The target is bacterial ribosomal RNA small subunit methyltransferase E.

Target sequence: MNVILLGPQDCWLDDTTVLLRDRRAVHILELLKPNLGDTLRVGIRDGALGTGRVVAMDAATVELAVQTREPPPRRHRFEIVLALPRPKMLRRILRTVAEFGVSDLHLINSARVEKSFWQSPLLAGDKVEEALLAGMERSCDTVAPRVHQHRLFRPFVEDRLVEICSGRPCLIAEMGSPQALSSAADGPAVVMIGPEGGFVPFELDLAQAVIARPVHLGERLLSVDTALTAALALGWG

Starting nanobody, numbered sequentially along its chain: QLQLVESGGGLVQAGGSMRLSCAASRNIIDINMGWHRQAPGKQRELVAKIFRDITYYADSVKGRFTISRDNTKNTVYLQMNSLKVEDTAVYYCAAIIKPLEGEYWGQGTQVTVSS

Backbone model:
């Protein structure tokens, strides 16, 4: 936790003073161990970053006097379309997209996405929010990625993908493509990453017929989480 | 804009009870609501706060006062029991819609506790 995230739902004792008694208070009291008057890094959810001065503490609670002025980090230039990964990988992926400051993540179906992946309790709004918050706390960000769920591949590509791209190139990751992602995207883009085993030929053909262009992430096969992280790292440049 | 109107104040004997009400002009489910008081010659002090299910009480009133709300009536209540002479003050309802952007205040209601 590199930033303490605050919101209107917290117990504000006045306009600028917040009382914490949850996991944030535990982290401050047990790990940071500040003195009264020390400042901590804070941010307002969907707002600015700044500092919170410790004005009171007891065994279970912390009171912070809050000032925020700094805008959040800029959003990543890539928007992500990702075939829904297996549940054990999903939590880490949500943290990763939050750490990179992705503005929007579109979880899509594909032939090689198992139906049971859509039944995961990790897709519940509160579980998604929890994972995103963990990534934001790591990266000192106040703005969560918006996560969208698209359960049908064909309607997504035919009815939504062009609008989502909004004039940006759409780059679909496929082994053996003639062009690298790094050379294909100089600015904002939508990047599509397939499931384990890749998109099937129908899916590649449909996406390309609508808007997508194929790119590669190198000559080696990568797991979905590795491919995503690599794509996002290439988007820094 | 948010308007707050307090009611329920008046004269009460020490040891007595009284309930204050604060009617809001809009839905309060996601608004940080509270009560403050100002005794003659003293600074205004926080008495109690409520946001959804989370409450806070000043030490001077803990165990004697209860803050609650009725979201269907957009109203916050302060139930004051075992009143003492030192509870005599003007009681103000307050709201925070968005942190760091200011507070909204009612006009206040007088509570007088006689011995």
């Amino acid at each position: 936790m590199n930033v303490i995230l605050l919101g209107p739902q917290d117990c504000w004792l006045d306009d600028t003073t917040v009382l914490l008694r949850d996991r944030r208070a535990v982290h401050i009291l047990e790990l940071l161990k500040p003195n009264l008057g020390d400042t901590l890094r804070v941010g307002i959810r969907d707002g600015a970053l700044g500092t919170g001065r410790v004005v009171a503490m007891d065994a279970a609670t912390v009171e912070l006097a809050v000032q925020t002025r700094e805008p959040p980090p800029r959003r990543h230039r890539f928007e992500i379309v990702l075939a829904l990964p297996r549940p054990k990988m999903l939590r880490r992926i949500l943290r990763t997209v939050a750490e990179f400051g992705v503005s929007d993540l579109h979880l899509i179906n594909s032939a090689r996405v198992e139906k049971s992946f859509w039944q995961s309790p990790l897709l519940a709004g509160d579980k998604v929010e929890e994972a995103l918050l963990a990534g934001m706390e790591r990266s000192c960000d106040t703005v969560a990625p918006r996560v969208h769920q698209h359960r049908l591949f064909r309607p997504f590509v035919e009815d939504r993908l062009v609008e989502i791209c909004s004039g940006r190139p759409c780059l679909i990751a496929e082994m053996g493509s003639p062009q690298a992602l790094s050379s294909a995207a100089d600015g904002p883009a939508v990047v599509m990453i397939g499931p384990e085993g890749g998109f099937v030929p129908f899916e590649l053909d449909l996406a390309q017929a609508v808007i997508a262009r194929p790119v590669h992430l190198g000559e080696r096969l990568l797991s979905v989480d590795t491919a995503l992280t690599a794509a996002l790292a290439l988007g820094w440049g | 804009q948010l308007q707050l109107v307090e009611s329920g104040g008046g004269l009460v004997q020490a040891g007595g009870s009284m309930r204050l009400s604060c009617a809001a002009s809009r839905n309060i489910i996601d608004i940080n609501m509270g009560w403050h008081r100002q005794a003659p010659g003293k600074q205004r002090e926080l008495v109690a706060k409520i946001f959804r299910d989370i409450t806070y009480y000043a030490d001077s009133v803990k165990g004697r006062f209860t803050i609650s709300r009725d979201n269907t009536k957009n109203t916050v209540y302060l139930q004051m029991n075992s009143l003492k002479v030192e509870d005599t003050a003007v009681y103000y309802c307050a709201a925070i819609i968005k942190p760091l952007e200011g507070e909204y205040w009612g006009q206040g209601t007088q509570v007088t506790v006689s011995s």

All structures and outcomes here are computed predictions, not laboratory measurements.

True or false: Glu103Gln, in the binder's CDR3, would boost affinity for the target.

Prediction: True, modelled affinity goes up. Glu103 lies against the target's Asp15, while Gln103 contacts both Asp14 and Asp15. Replacing a negative charge with a neutral amide of similar size probably eases repulsion from this acidic loop. Although the binder's Phe51 loses contact with target Pro8, this mutant becomes the current lead.

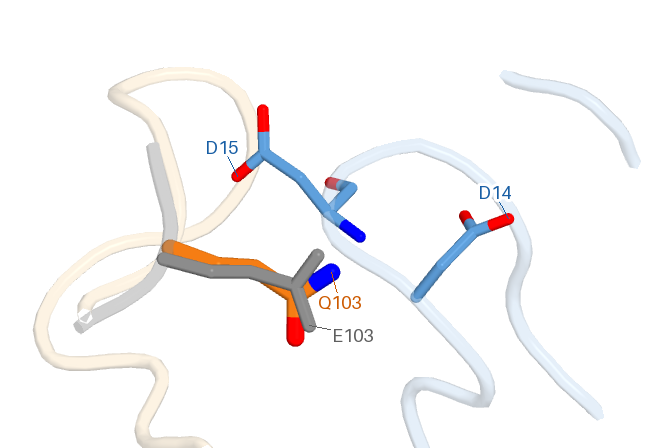
Glu103Gln, with the old side chain in gray, the new one in orange, and target Asp14 and Asp15 in blue. In every panel, a dashed line is a polar contact in that particular model; the discussion ignores those that don't recur across predictions.

Suppose Asn32Ser in CDR1 and Gln103Pro in CDR3 were introduced together. What would happen to binding?

Prediction: It would probably weaken greatly. In the current lead, Asn32 hydrogen-bonds to the backbone of target Asp10, and Gln103 rests against target Asp14 and Asp15. The mutant cannot be placed reliably, so its contacts are unknown. Proline may distort CDR3, but this pairing cannot separate the effects of the two mutations.

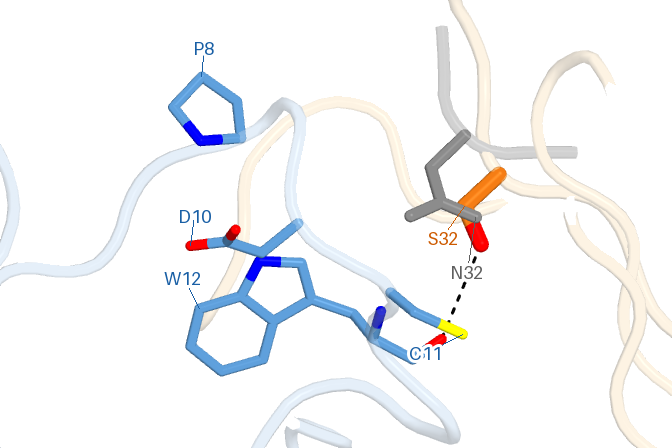
Asn32Ser, with target Pro8, Asp10, Cys11 and Trp12.

With Phe51Ala in CDR2, would the binder hold the target more firmly?

Prediction: Yes, a firmer hold is expected. Phe51 leans on target Gln9, whereas Ala51 meets Cys11, and the binder's Arg52 takes up contact with Gln9. Removing the bulky ring may let CDR2 settle more comfortably against this loop. The mutation joins Gln103 in the current lead.

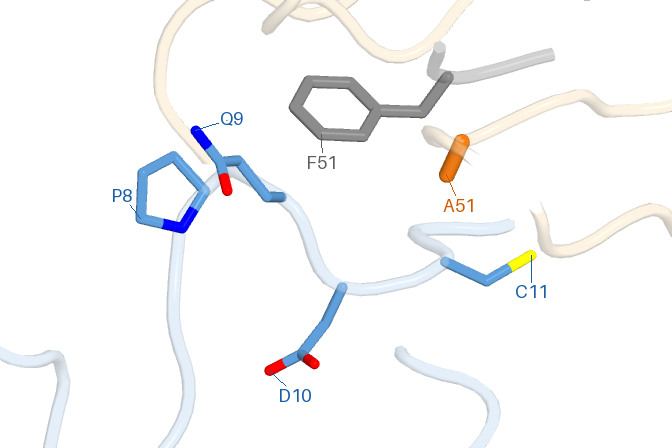
Phe51Ala, with the target stretch from Pro8 to Cys11.

Does Pro99His in CDR3 weaken or strengthen binding?

Prediction: It sharply weakens computed binding. Pro99 nestles against target Pro8 and Trp12, and with histidine there is no trustworthy model of the complex. Proline's compact, nonpolar ring probably suits those target rings while also holding CDR3 in shape, roles that a larger, polar histidine would fill poorly.

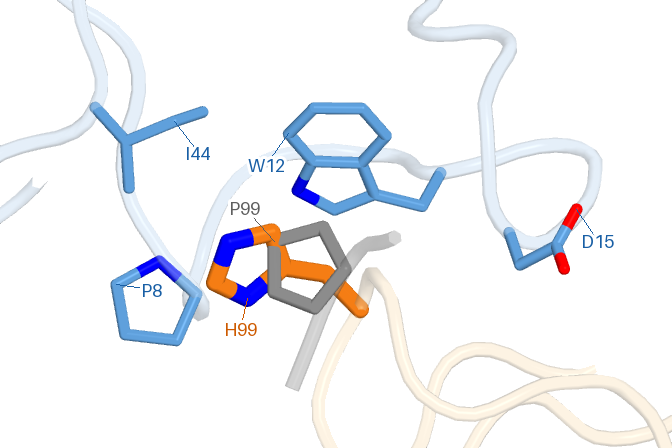
Pro99His, with target Pro8, Trp12, Asp15 and Ile44.

Do Asp30Lys in CDR1 and Leu100His in CDR3 make this binder stickier?

Prediction: No, it is predicted to be far less sticky. Binder residue 30 contacts target Gln9 either way. His100 keeps leucine's backbone pairing with target Asp15 and its contact with Thr16, and adds hydrogen bonding to Asp15, but loses Val66 and Thr68. Lost nonpolar packing is a plausible cause, though the charge reversal at position 30 may contribute.

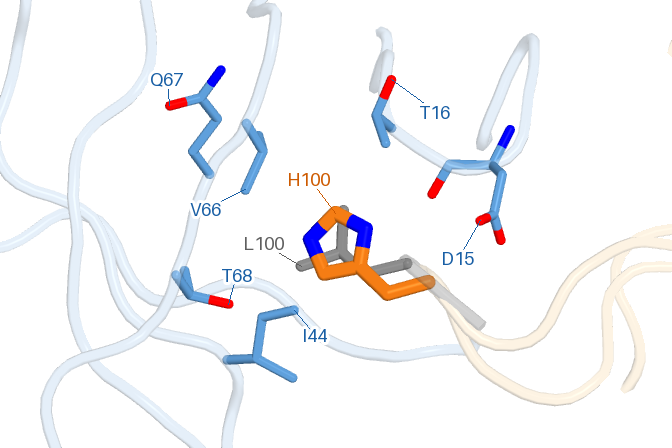
Leu100His, with target Asp15, Thr16, Val66 and Thr68.

True or false: Asn32Ser in CDR1 with Ile96Val in CDR3 would raise affinity.

Prediction: True, computed affinity rises. Ser32 keeps asparagine's hydrogen bonds to the backbone of target Asp10 and Trp12 and still rests on Trp12, but gives up the bond to Pro8. Val96, like isoleucine, touches target Trp12, Asp14 and Asp15. The binder's Lys49 shifts its hydrogen bond from the backbone of target Trp12 to that of Leu13. Smaller side chains may seat the target loop better, though neither mutation can be credited alone. Both enter the current lead.

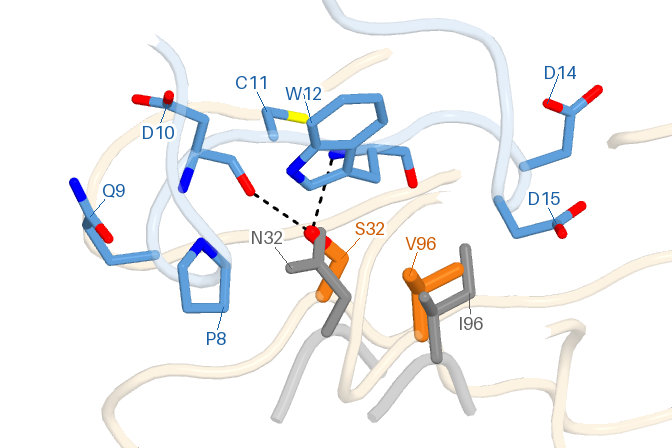
Asn32Ser and Ile96Val, with target Pro8 to Trp12, Asp14 and Asp15.

Suppose CDR2 received Arg52Lys and Tyr56Trp. What would happen to binding?

Prediction: Probably little change at all. Binder residue 52 only grazes target Gln9 in either form. Trp56 keeps tyrosine's contact with target Leu13, reaches Leu19 and hydrogen-bonds to Glu63, while the binder's Lys49 regains its bond to the Trp12 backbone. The added contacts bring no clear benefit, and the current lead stays.

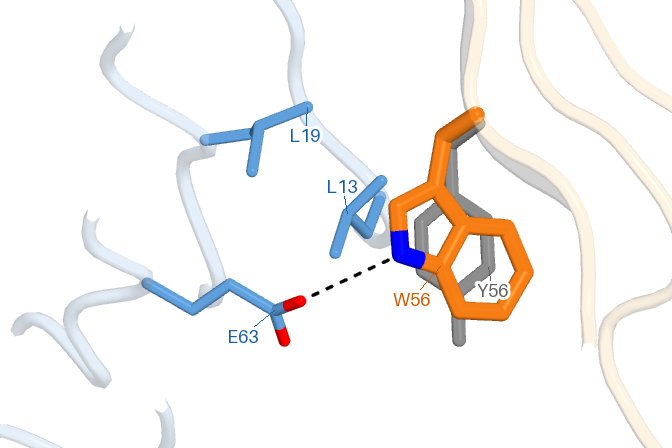
Tyr56Trp, with target Leu13, Leu19 and Glu63.

With Arg52Thr in CDR2 and Ile97Leu in CDR3, would the binder hold on more firmly?

Prediction: No, the modelled hold is about as firm as before. Old and new side chains alike only brush the target, position 52 at Gln9 and position 97 at Pro8, which may explain the tolerance. The binder's Ile54 gains contact with target Leu19, but neither mutation is kept.

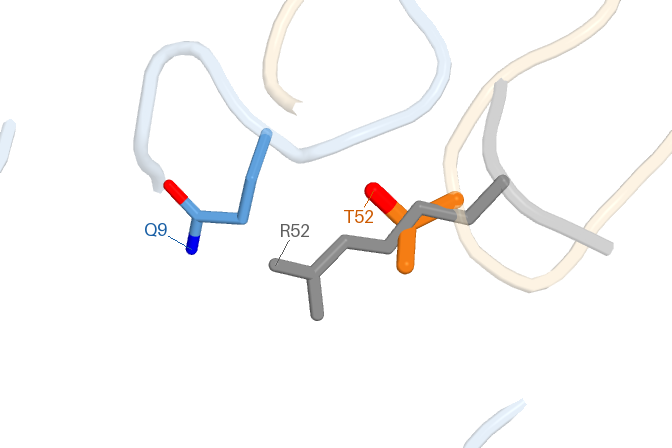
Arg52Thr, with target Gln9.

Does Leu100Phe in CDR3 weaken or strengthen binding?

Prediction: Neither; predicted binding is steady. Phe100 preserves the backbone pairing with target Asp15 and the contacts with Thr16, Val66 and Thr68, and extends to Ile44 and Gln67. The binder's Asp30 and Pro99 also pick up target Gln9 and Ile44, respectively. This patch seems to accept either hydrophobic side chain without rewarding extra bulk. Leucine stays.

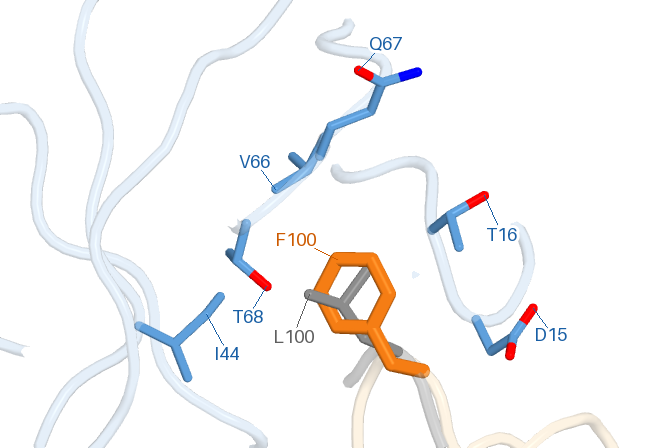
Leu100Phe, with target Asp15, Thr16, Ile44 and Val66 to Thr68.

Do Leu100Gly and Gln103Pro, both in CDR3, make the binder stickier?

Prediction: No, it is expected to be much less sticky. In the current lead, Leu100 covers target Thr16, Val66 and Thr68, and Gln103 meets Asp14. The mutant has no dependable bound arrangement. Glycine removes a hydrophobic side chain and proline constrains the backbone, so either or both could be responsible.

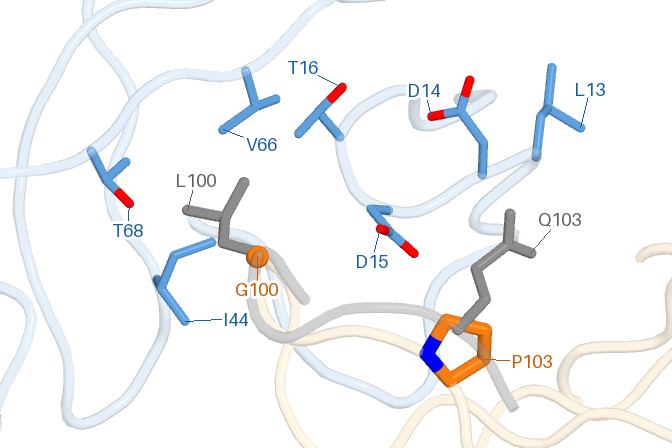
Leu100Gly and Gln103Pro, with target Leu13 to Thr16, Ile44, Val66 and Thr68.

True or false: Ser32Ile in CDR1 with Pro99Asn in CDR3 would boost affinity.

Prediction: False; modelled affinity falls steeply. Ser32 and Pro99 both lie against target Trp12, and how the mutant would dock is uncertain. Isoleucine lacks serine's hydroxyl for bonding to the target backbone, and asparagine lacks proline's rigid, nonpolar ring. Either loss could account for the drop.

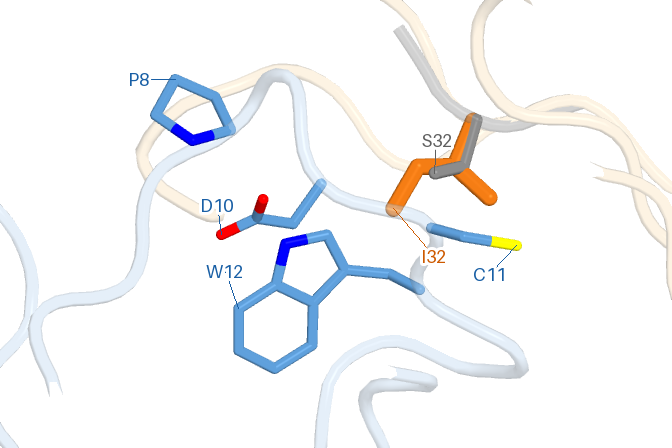
Ser32Ile, with the mutant laid onto the earlier design's pose beside target Pro8, Asp10, Cys11 and Trp12.

Suppose Ile31Val in CDR1 and Gln103Pro in CDR3 were introduced. How would binding respond?

Prediction: It would probably weaken a great deal. Ile31 has no consistent target contact, and Val31 only skims Pro8. Pro103 loses glutamine's contact with target Asp14 and scarcely reaches Asp15. The binder's Ser32 lets go of target Trp12, its Lys49 switches from the Leu13 backbone to that of Trp12, and its Pro99 gains target Gly7 and Ile44. Every mutant carrying Pro103 has fared badly, suggesting that proline disturbs the fit, although it is never tested alone.

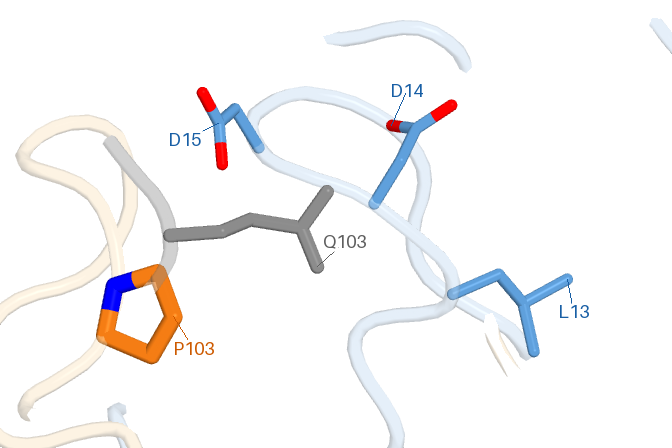
Gln103Pro, with target Leu13, Asp14 and Asp15.

With Ser32Tyr in CDR1, would the binder grip the target more firmly?

Prediction: No, the computed grip is far weaker. Ser32 hydrogen-bonds to the backbone of target Asp10 and Trp12, whereas the tyrosine mutant cannot be positioned with any certainty. A site so close to the target backbone probably has room for serine or asparagine but not for an aromatic ring.

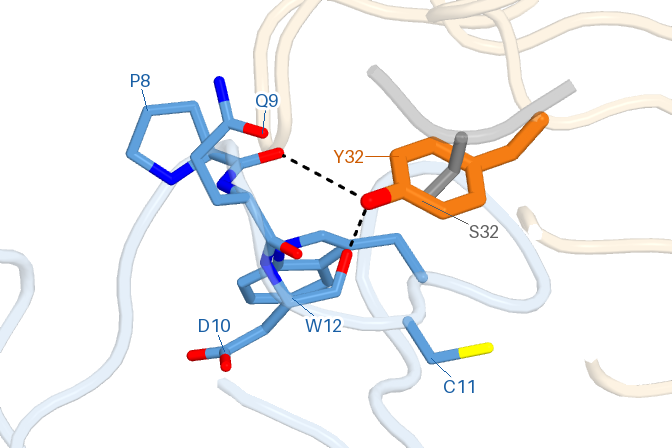
Ser32Tyr, with the target stretch from Pro8 to Trp12.

Does Ile31His in CDR1 weaken or strengthen binding?

Prediction: Neither; modelled binding stays about level. Isoleucine makes no lasting target contact, and histidine only grazes Pro8. The binder's Asp30 gains contact with target Gln9, while its Ser32 loses the bond to target Asp10. Position 31 appears peripheral, and the current lead is unchanged.

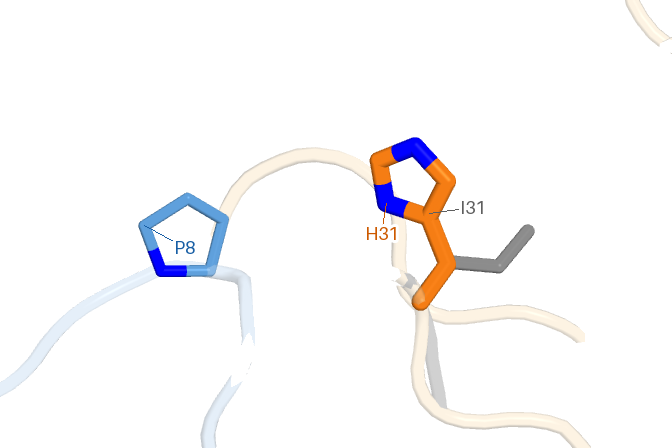
Ile31His, with target Pro8.

Does Tyr56Ser in CDR2 make the binder stickier?

Prediction: No, it is predicted to be about equally sticky. Tyr56 rests on target Leu13, whereas serine hardly reaches Leu13 or Leu19. The binder's Asp30 again picks up target Gln9. Since the tryptophan mutant is also level, packing at position 56 seems to matter little. Tyrosine stays.

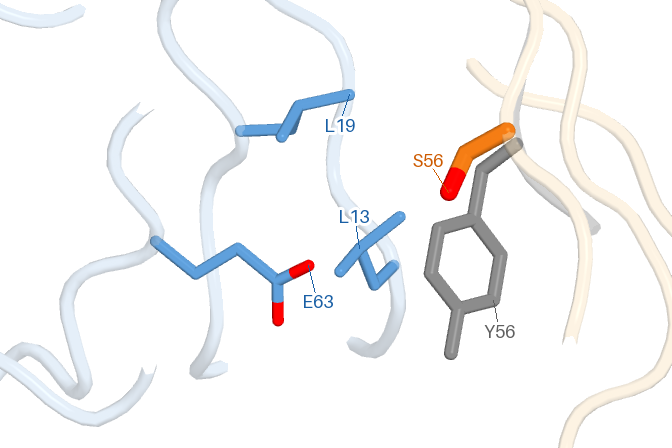
Tyr56Ser, with target Leu13, Leu19 and Glu63.

The best design overall carries Asn32Ser, Phe51Ala, Ile96Val and Glu103Gln. It has a confidently modelled interface and is predicted to bind far better than the starting nanobody.

Final sequence: QLQLVESGGGLVQAGGSMRLSCAASRNIIDISMGWHRQAPGKQRELVAKIARDITYYADSVKGRFTISRDNTKNTVYLQMNSLKVEDTAVYYCAAVIKPLEGQYWGQGTQVTVSS

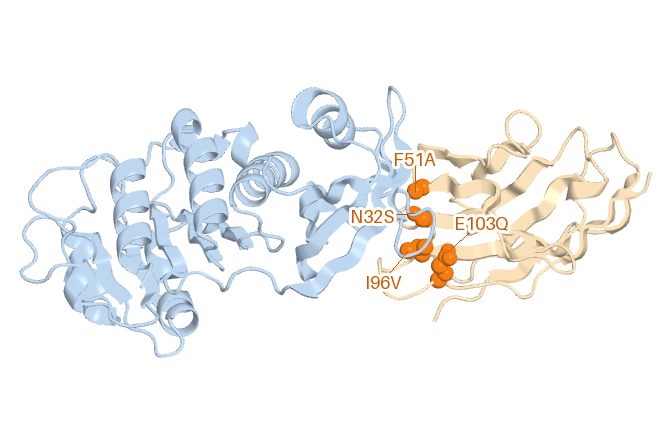
The whole final complex, with the target in pale blue, the binder in pale orange and the side chains that differ from the start as orange spheres.

The predictions favor a binder that fits closely around the target loop from Pro8 to Thr16, with CDR3 carrying much of the interface. They favor proline at binder position 99, against target Pro8 and Trp12. At 100 they favor a hydrophobic residue, leucine or phenylalanine, that covers target Thr16, Val66 and Thr68 while its backbone, like that of the binder's Gly102, hydrogen-bonds to Asp15. Beside the acidic Asp14 and Asp15, neutral glutamine at binder position 103 is preferred to glutamate.

Elsewhere the predictions favor small side chains: alanine at 51 against target Cys11, and serine at 32 bonding to the target backbone, in combination with valine at 96. Binder positions 31, 52, 56 and 97 tolerate change, and extra contacts alone do not ensure better predicted binding. The clearest things to avoid are a bulky ring at 32 and histidine at 99. On the less certain evidence of paired mutations, the predictions also disfavor proline at 103, histidine or glycine at 100, isoleucine at 32 and asparagine at 99.